Improving a nanobody against a cyclophilin-like protein from Spirochaeta thermophila

The target was the cyclophilin TM1367-like domain-containing protein of Spirochaeta thermophila, and the binder was a nanobody, a single antibody domain that reaches its target mainly through three loops, CDR1, CDR2 and CDR3. Residues are numbered sequentially along each chain as shown here.

Target: MKVRLVIDEEVFEAELFDTPLGRAIAALLPVEGRGAFWGSEIYFPIALRRSLERPQELVQPGDLAYWPGGPSFCIFWGPTPISGPGEIRPASEVEVFGRITSDLAGFDRVKRPVVRVERVE

Starting binder: QVQLVESGGGLVQAGDSLRLACAASGITFNRYIMGWFRQAPGKEREYIARISYSGSYAYYADSVKGRYTISRDNAKNTAYLQMNSLKPEDTANYYCAAKKVTHPYDDLEDFDYWGQGTQVTVSS

Folding the sequences together gives this model.
Amino acid sequence: MKVRLVIDEEVFEAELFDTPLGRAIAALLPVEGRGAFWGSEIYFPIALRRSLERPQELVQPGDLAYWPGGPSFCIFWGPTPISGPGEIRPASEVEVFGRITSDLAGFDRVKRPVVRVERVE
Amino acid sequence: QVQLVESGGGLVQAGDSLRLACAASGITFNRYIMGWFRQAPGKEREYIARISYSGSYAYYADSVKGRYTISRDNAKNTAYLQMNSLKPEDTANYYCAAKKVTHPYDDLEDFDYWGQGTQVTVSS
Repeated sequence: MKVRLVIDEEVFEAELFDTPLGRAIAALLPVEGRGAFWGSEIYFPIALRRSLERPQELVQPGDLAYWPGGPSFCIFWGPTPISGPGEIRPASEVEVFGRITSDLAGFDRVKRPVVRVERVE
Repeated sequence: QVQLVESGGGLVQAGDSLRLACAASGITFNRYIMGWFRQAPGKEREYIARISYSGSYAYYADSVKGRYTISRDNAKNTAYLQMNSLKPEDTANYYCAAKKVTHPYDDLEDFDYWGQGTQVTVSS
């Protein structure tokens, strides 16, 4: 499923994976929230409670992931405060449910962690 | 016993540069976020910079962005603060601090260990 992320005044194109988690997130759209930065990550709360089926300790640039502890929608574009060299390490285990498909350079212009996620027709 | 020892402070003139060092002992240094704070006379302590475990990410307060660079050498258990284009308003006692992230999304401004500070005085 193709989605649009509007973060601050920047627009990103993304795709949600056809997984049980990806479909659960898609069913909540549109979502919006004011999140927080954690290194090169923004996370914001979402109204979804579920266990991880495919937990991961590492992610890739542009990954969209779910953290059950918030619960949170997590957006990664670079290293976090606890990342080792050449890796992106979330604050805790997450499950990736999508990925940004457009250029990540727009994150350099993001100043406020205000996020809206919506379907693209 | 954890110790953080700052060095490199002193008296300089406006426009000068200084490099502070923070030598750490008693911790697994590459598992700690390092930060720099400063406190001028009569003012509250200011959080000015932070560097991730590996050095791959750094944060700077707006007051020092573009003039200060935080770095670390994990082989020497030492963090650094390069301060360029110093101004009289940068006059302060400078503290390094260390934090181990033990909970998801821990407060990155709430540090566990603190040095005793090193004085930087910038004359006009």

The structures described here and the effects assigned to each mutation were all computed by a structure prediction model, and none has been tested by experiment.

The modelled site on the target had two parts. One was a patch rich in aromatic side chains, with W38, Y43 and W67 close to A91 and the acidic residue E41. The other was a loop running from P79 to P85, with prolines at 79, 81 and 85 and exposed backbone between them. The binder's CDR3 covered the aromatic patch: Y105 lay against W38, E41, Y43, W67 and A91 and hydrogen-bonded to E41, P104 touched W67, A91 and S92, and V101 and L108 both met W38, with V101 also reaching I82 and L108 reaching P81. CDR2 followed the proline loop through S52, Y53, S54, S56 and Y57, and I33 in CDR1 added a contact with P81.

The first variant carried Y105R, in CDR3. The tyrosine it replaced sat among W38, E41, Y43, W67 and A91, and it combined broad aromatic contact with a hydrogen bond to E41. The mutation put a long, positively charged side chain in its place. The predicted outcome for binding was a steep decline, so Y105 stayed. The model could not settle on a reliable placement for this variant, which leaves no new contacts to interpret. A likely reason is that a charged side chain is poorly suited to surroundings made up mostly of aromatic rings, even with an acid nearby.

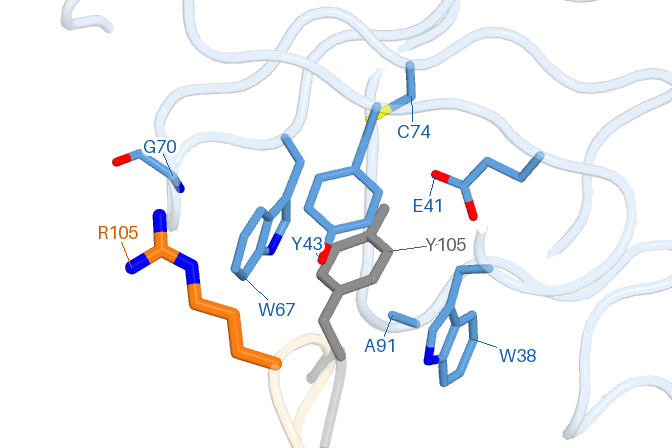
Close-up of Y105R laid onto the earlier design's pose, with the old side chain in gray, the new one in orange and target residues including W38, E41, Y43 and W67 in blue. Here and below, any dashes link polar atoms that lie close in one sampled model; some don't hold up in repeat predictions, and the text doesn't count them.

Next came S54G, in CDR2. S54 had used its side chain to hydrogen-bond to the backbone of S83, and it also rested against G84 and P85. Glycine removed that side chain altogether. The variant was flagged as up in predicted affinity, a plain gain, and G54 was carried forward. In the new model the binder's backbone at position 54 hydrogen-bonded to the backbone of S83, so a link to that residue survived by another route. The serine's hydroxyl was probably not essential here.

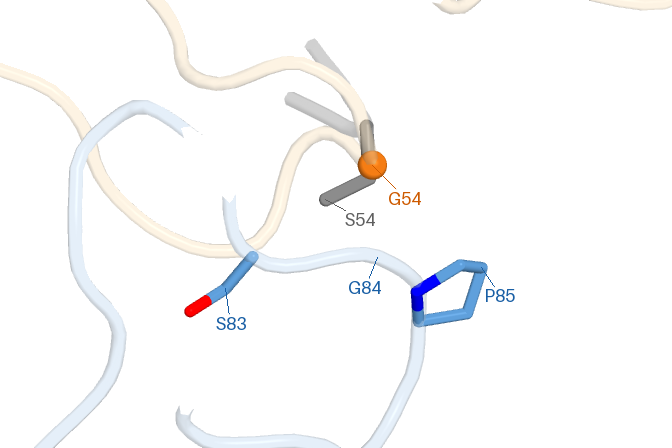
Close-up of S54G beside target residues S83, G84 and P85.

S56F was then made on the running best. S56 was a small CDR2 residue touching P79, and phenylalanine offered a much larger, greasy surface to the same proline. Binding was evaluated by prediction, and the mutation hurt it badly; S56 was kept. No trustworthy pose came out of the model, so the contacts cannot say what went wrong. The large increase in size at a position occupied by a small side chain is the simplest suspect.

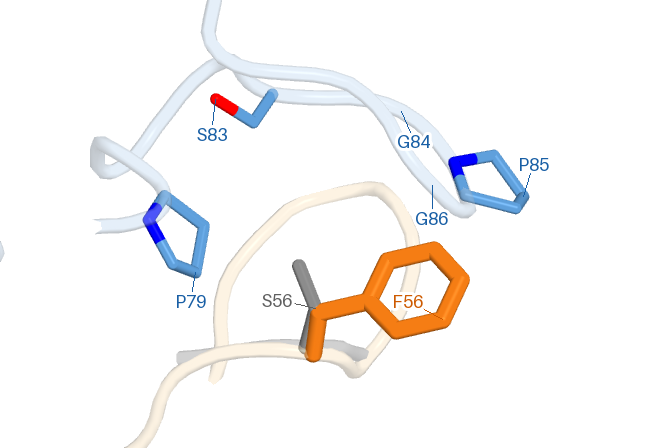
Close-up of S56F laid onto the earlier design's pose, near target residues P79, S83, G84, P85 and G86.

P104L changed the CDR3 residue just before Y105. The proline had lain against W67, A91 and S92. Leucine is also hydrophobic, but it lacks proline's ring and leaves the backbone freer to move. Predicted binding of the target deteriorated sharply after this change, and P104 remained in the running best. Again the model gave no dependable pose. Since both residues are nonpolar, loss of hydrophobic character is an unlikely cause; the loss of proline's stiffness may matter more, though the model does not show it.

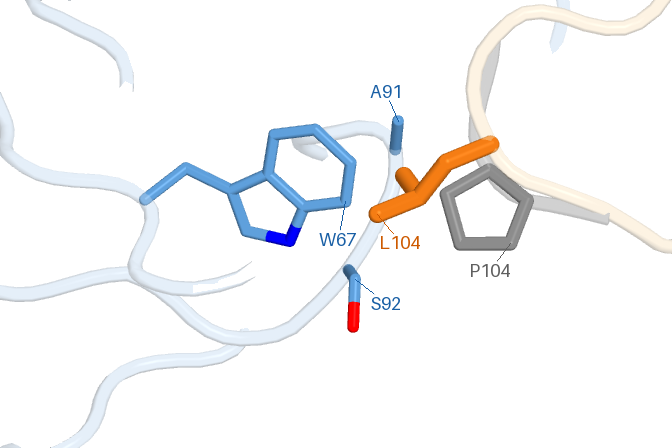
Close-up of P104L laid onto the earlier design's pose, with target residues W67, A91 and S92.

Position 105 came up again with Y105V. The running best still had the tyrosine there, with its contacts to W38, E41, Y43, W67 and A91 and its hydrogen bond to E41. Valine is smaller, has no aromatic ring and cannot form a side-chain hydrogen bond. The predicted outcome was a large decline, and the tyrosine was retained. The interface could not be modelled with confidence. Valine probably offers too little surface to replace the tyrosine, and it has nothing polar to offer E41.

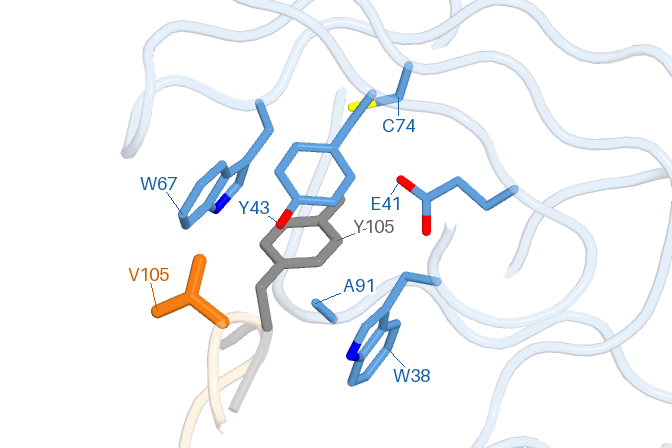
Close-up of Y105V laid onto the earlier design's pose, among target residues W38, E41, Y43, W67, C74 and A91.

Y53I moved the work back to CDR2. Y53 made a backbone-to-backbone hydrogen bond with P81 and laid its side chain against I82. Isoleucine gave up the aromatic ring and the hydroxyl for a compact, branched hydrocarbon. Predicted affinity went up, a plain improvement, and I53 joined G54 in the running best. The listed contacts were the same as before: the backbone bond to P81 and packing against I82. They do not explain the gain by themselves, although a purely hydrophobic side chain is a sensible partner for the target's isoleucine.

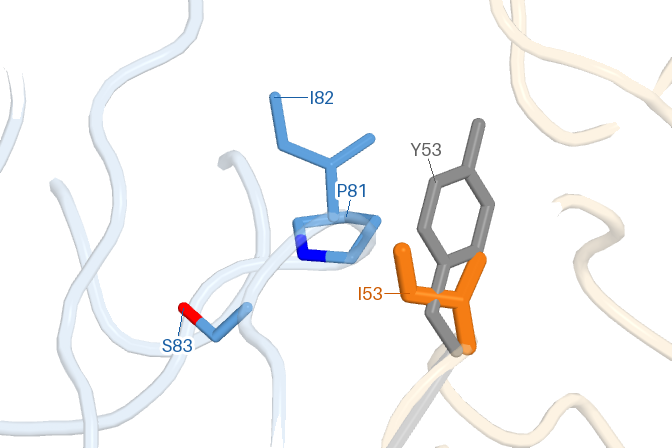
Close-up of Y53I beside target residues P81, I82 and S83.

The following variant was L108I, in CDR3. L108 bridged the two parts of the site by touching both W38 and P81. Isoleucine has the same number of carbons and the same greasy character, but it branches closer to the backbone. By prediction the mutation hurt binding, plainly though not drastically, and L108 was kept. The isoleucine still touched W38 and P81, so the contact list does not account for the loss. The different shape of the side chain is the only obvious candidate.

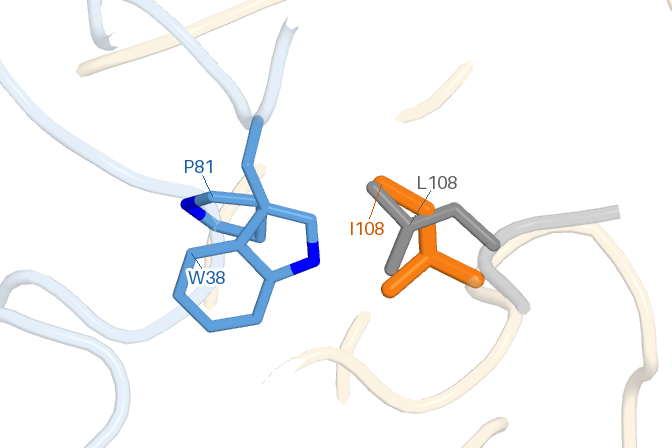
Close-up of L108I with target residues W38 and P81.

Y57E came next, at the far end of CDR2. In the running best, Y57 lay against G39 and P79. Glutamate replaced the bulky ring with a slimmer, negatively charged chain. Binding was predicted to improve, and E57 was carried forward with I53 and G54. It touched the same two target residues, G39 and P79, and gained no listed hydrogen bond or salt bridge. The contacts therefore leave the benefit unexplained; they show only that the aromatic ring was not needed to cover this spot.

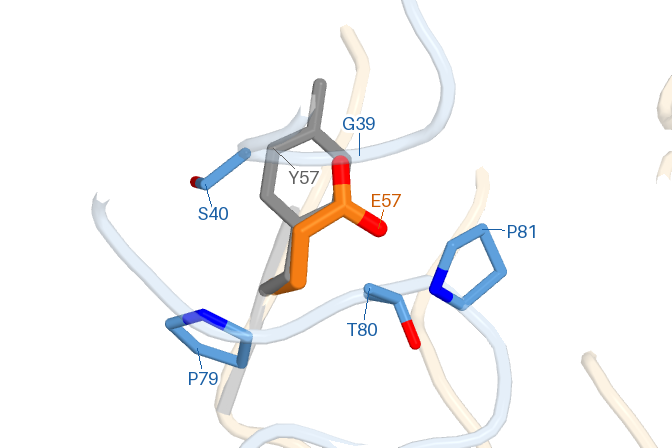
Close-up of Y57E near target residues G39, S40, P79, T80 and P81.

S52N was tried on that background. S52 had rested against P81 and made no side-chain hydrogen bond to the target. Asparagine is somewhat longer and carries an amide group. The outcome for predicted binding was an improvement, and N52 became part of the running best. Its side chain now hydrogen-bonded to the backbone of T80 while keeping the contact with P81, and the neighboring I53 picked up a contact with S83. The added hydrogen bond is a reasonable explanation, as the longer polar side chain could reach backbone that serine had left unused.

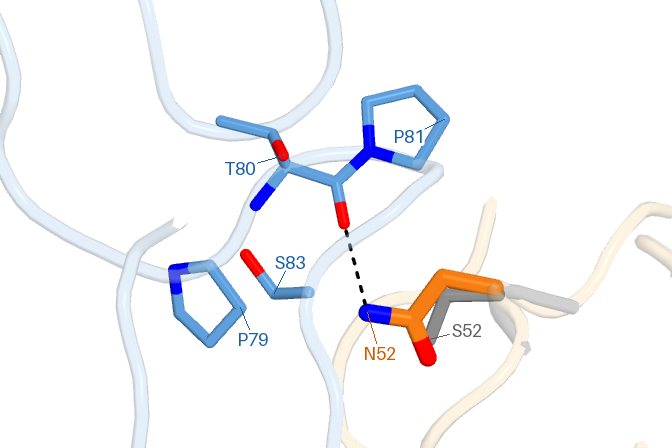
Close-up of S52N beside target residues P79, T80, P81 and S83.

E57T then revisited position 57. The glutamate in the running best touched G39 and P79. Threonine is shorter and uncharged, though still polar. The variant was flagged as sharply down in predicted affinity, so E57 stayed. The threonine made only marginal contact with S40, P79 and T80. Its shorter reach probably cost it the firmer contacts that both tyrosine and glutamate had made, although the loss of charge could also have contributed.

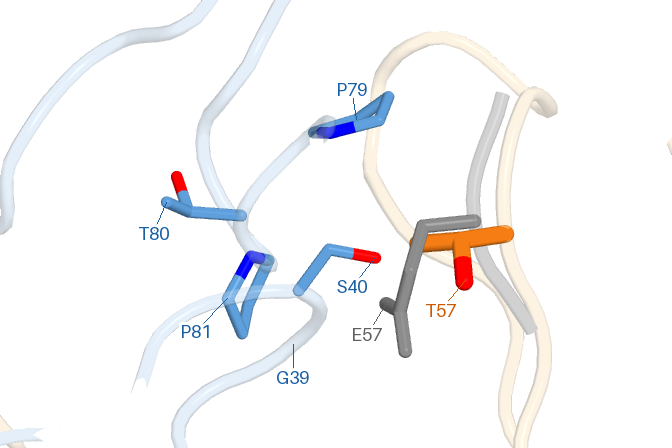
Close-up of E57T near target residues G39, S40, P79, T80 and P81.

G54A returned to position 54, where the glycine's backbone had bonded to the backbone of S83. Alanine restored a single methyl group without bringing back serine's hydroxyl. Evaluated by prediction, this mutation helped binding, and A54 replaced G54 in the running best. The listed backbone bond to S83 was gone, but the methyl group now rested against G84 and P85. A small nonpolar contact with the proline loop may have been worth more than the bond it replaced.

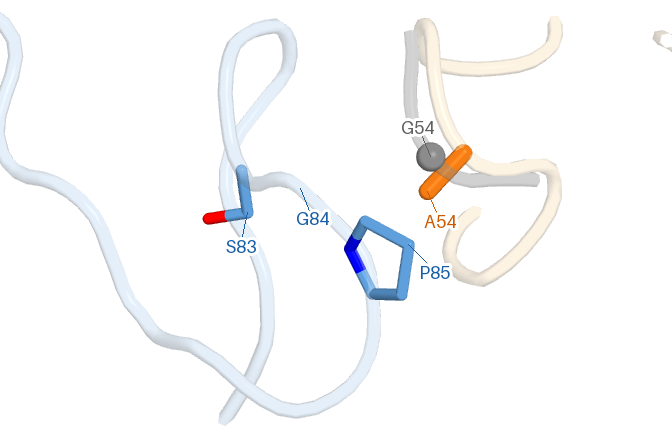
Close-up of G54A beside target residues S83, G84 and P85.

Y105W tested a larger aromatic side chain in place of the tyrosine, which still packed against W38, E41, Y43, W67 and A91 and hydrogen-bonded to E41. Tryptophan kept the aromatic character but changed the size and shape. Predicted binding deteriorated heavily, and Y105 was retained. W105 kept only its contact with W67. Nearby, P104 lost S92, and the backbone hydrogen bond from D106 to W38 disappeared. The bulkier ring system probably did not fit the space the tyrosine had filled.

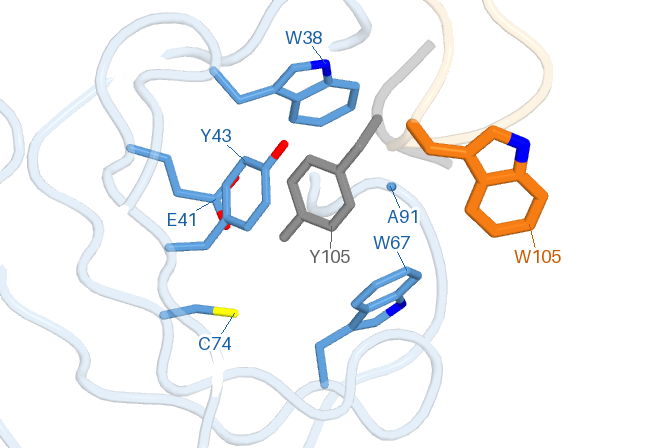
Close-up of Y105W among target residues W38, E41, Y43, W67, C74 and A91.

Y105K placed a flexible, positively charged side chain at the same position, giving up the tyrosine's ring and its hydrogen bond to E41 for the chance of an ionic partner. The predicted outcome was again a large decline, and the lysine was not carried forward. It did form a salt bridge with E41 and still touched W38, Y43, W67 and A91. However, V101 lost W38, P104 lost S92, and D106 lost its backbone bond to W38. The salt bridge evidently did not make up for these losses and for the missing aromatic ring.

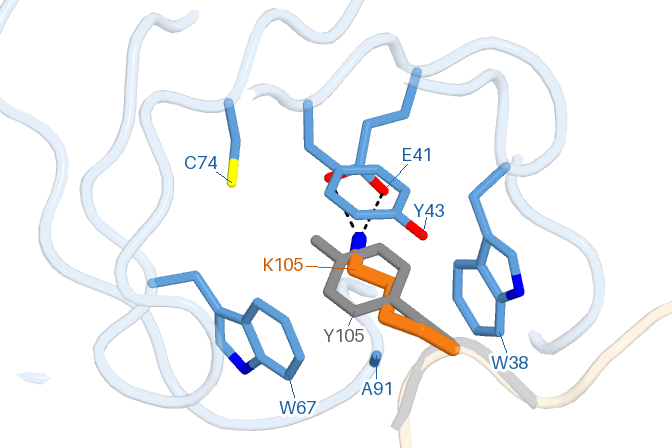
Close-up of Y105K among target residues W38, E41, Y43, W67, C74 and A91.

Y105F was the most conservative change at this position, since phenylalanine is tyrosine without the hydroxyl. It kept the ring but could not keep the side-chain hydrogen bond to E41. Predicted affinity was flagged as far down, and the tyrosine stayed. F105 still packed against all five of the tyrosine's target residues, W38, E41, Y43, W67 and A91. What vanished was the bond to E41, along with P104's contact with S92 and D106's backbone bond to W38. The hydroxyl therefore appears to matter, and packing alone was not enough.

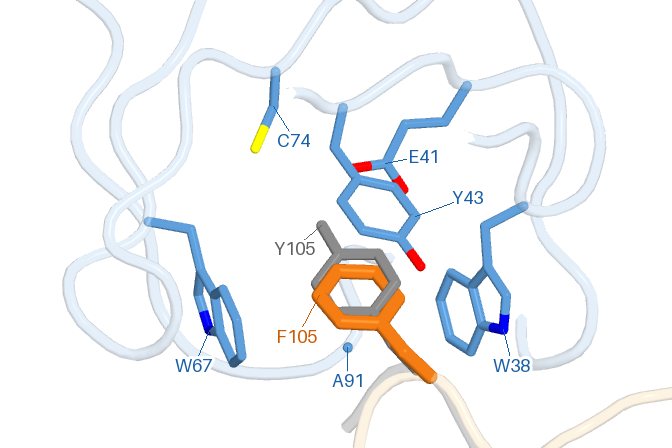
Close-up of Y105F among target residues W38, E41, Y43, W67, C74 and A91.

Y105V was also repeated, this time on a binder that carried N52, I53, A54 and E57. The tyrosine had the same partners as before, including its hydrogen bond to E41. On this background too, the mutation was predicted to hurt binding severely, and Y105 was kept. Once more there was no reliable pose to read. The improved CDR2 evidently did not compensate for losing the tyrosine's ring and hydroxyl.

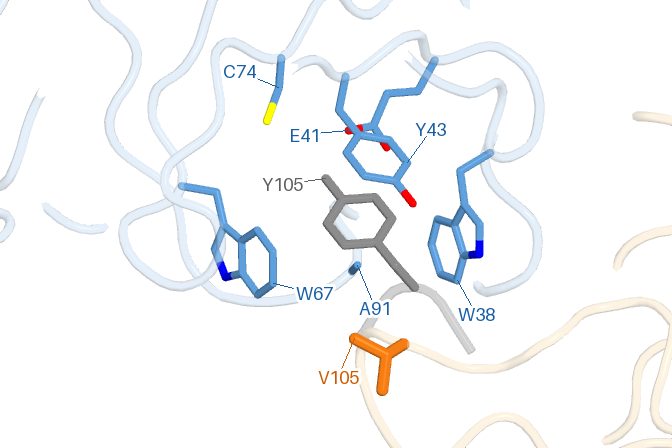
Close-up of Y105V laid onto the earlier design's pose, among target residues W38, E41, Y43, W67, C74 and A91.

The best design overall was therefore the one carrying S52N, Y53I, S54A and Y57E, with CDR3 unchanged from the start. It was predicted to bind far better than the starting nanobody, and its interface was modelled with confidence.

Final binder: QVQLVESGGGLVQAGDSLRLACAASGITFNRYIMGWFRQAPGKEREYIARINIAGSEAYYADSVKGRYTISRDNAKNTAYLQMNSLKPEDTANYYCAAKKVTHPYDDLEDFDYWGQGTQVTVSS

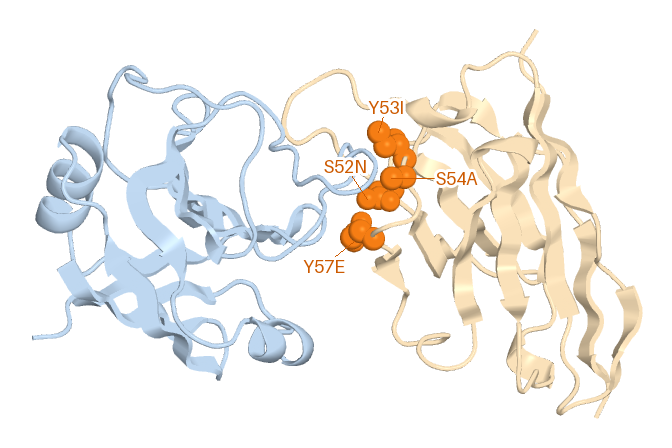
The whole final complex, with the target in pale blue, the binder in pale orange and the side chains that differ from the start shown as orange spheres.

For this target, the predictions favor a binder that anchors a tyrosine in the aromatic patch and follows the proline loop with small or well-matched side chains. Position 105 was the most demanding: it needed both an aromatic ring against W38, Y43, W67 and A91 and a hydroxyl near E41. Phenylalanine, tryptophan, valine, lysine and arginine all fell far short, so neither packing nor a positive charge was a sufficient substitute. Beside it, P104 and L108 are best left alone, since even hydrophobic replacements were predicted to weaken binding.

Along CDR2, the predictions favor asparagine at 52, where it can bond to the backbone of T80, and isoleucine at 53 against I82. Position 54 suits a very small side chain without a hydroxyl, with alanine ahead of glycine and both ahead of serine. Position 57 favors glutamate, for reasons the contacts do not show, while the short threonine lost its hold there. At 56 the small serine is the safer choice, and a bulky phenylalanine is to be avoided. I33, V101 and D106 also touched the target in the final model, but they were never varied, so how much they contribute remains open.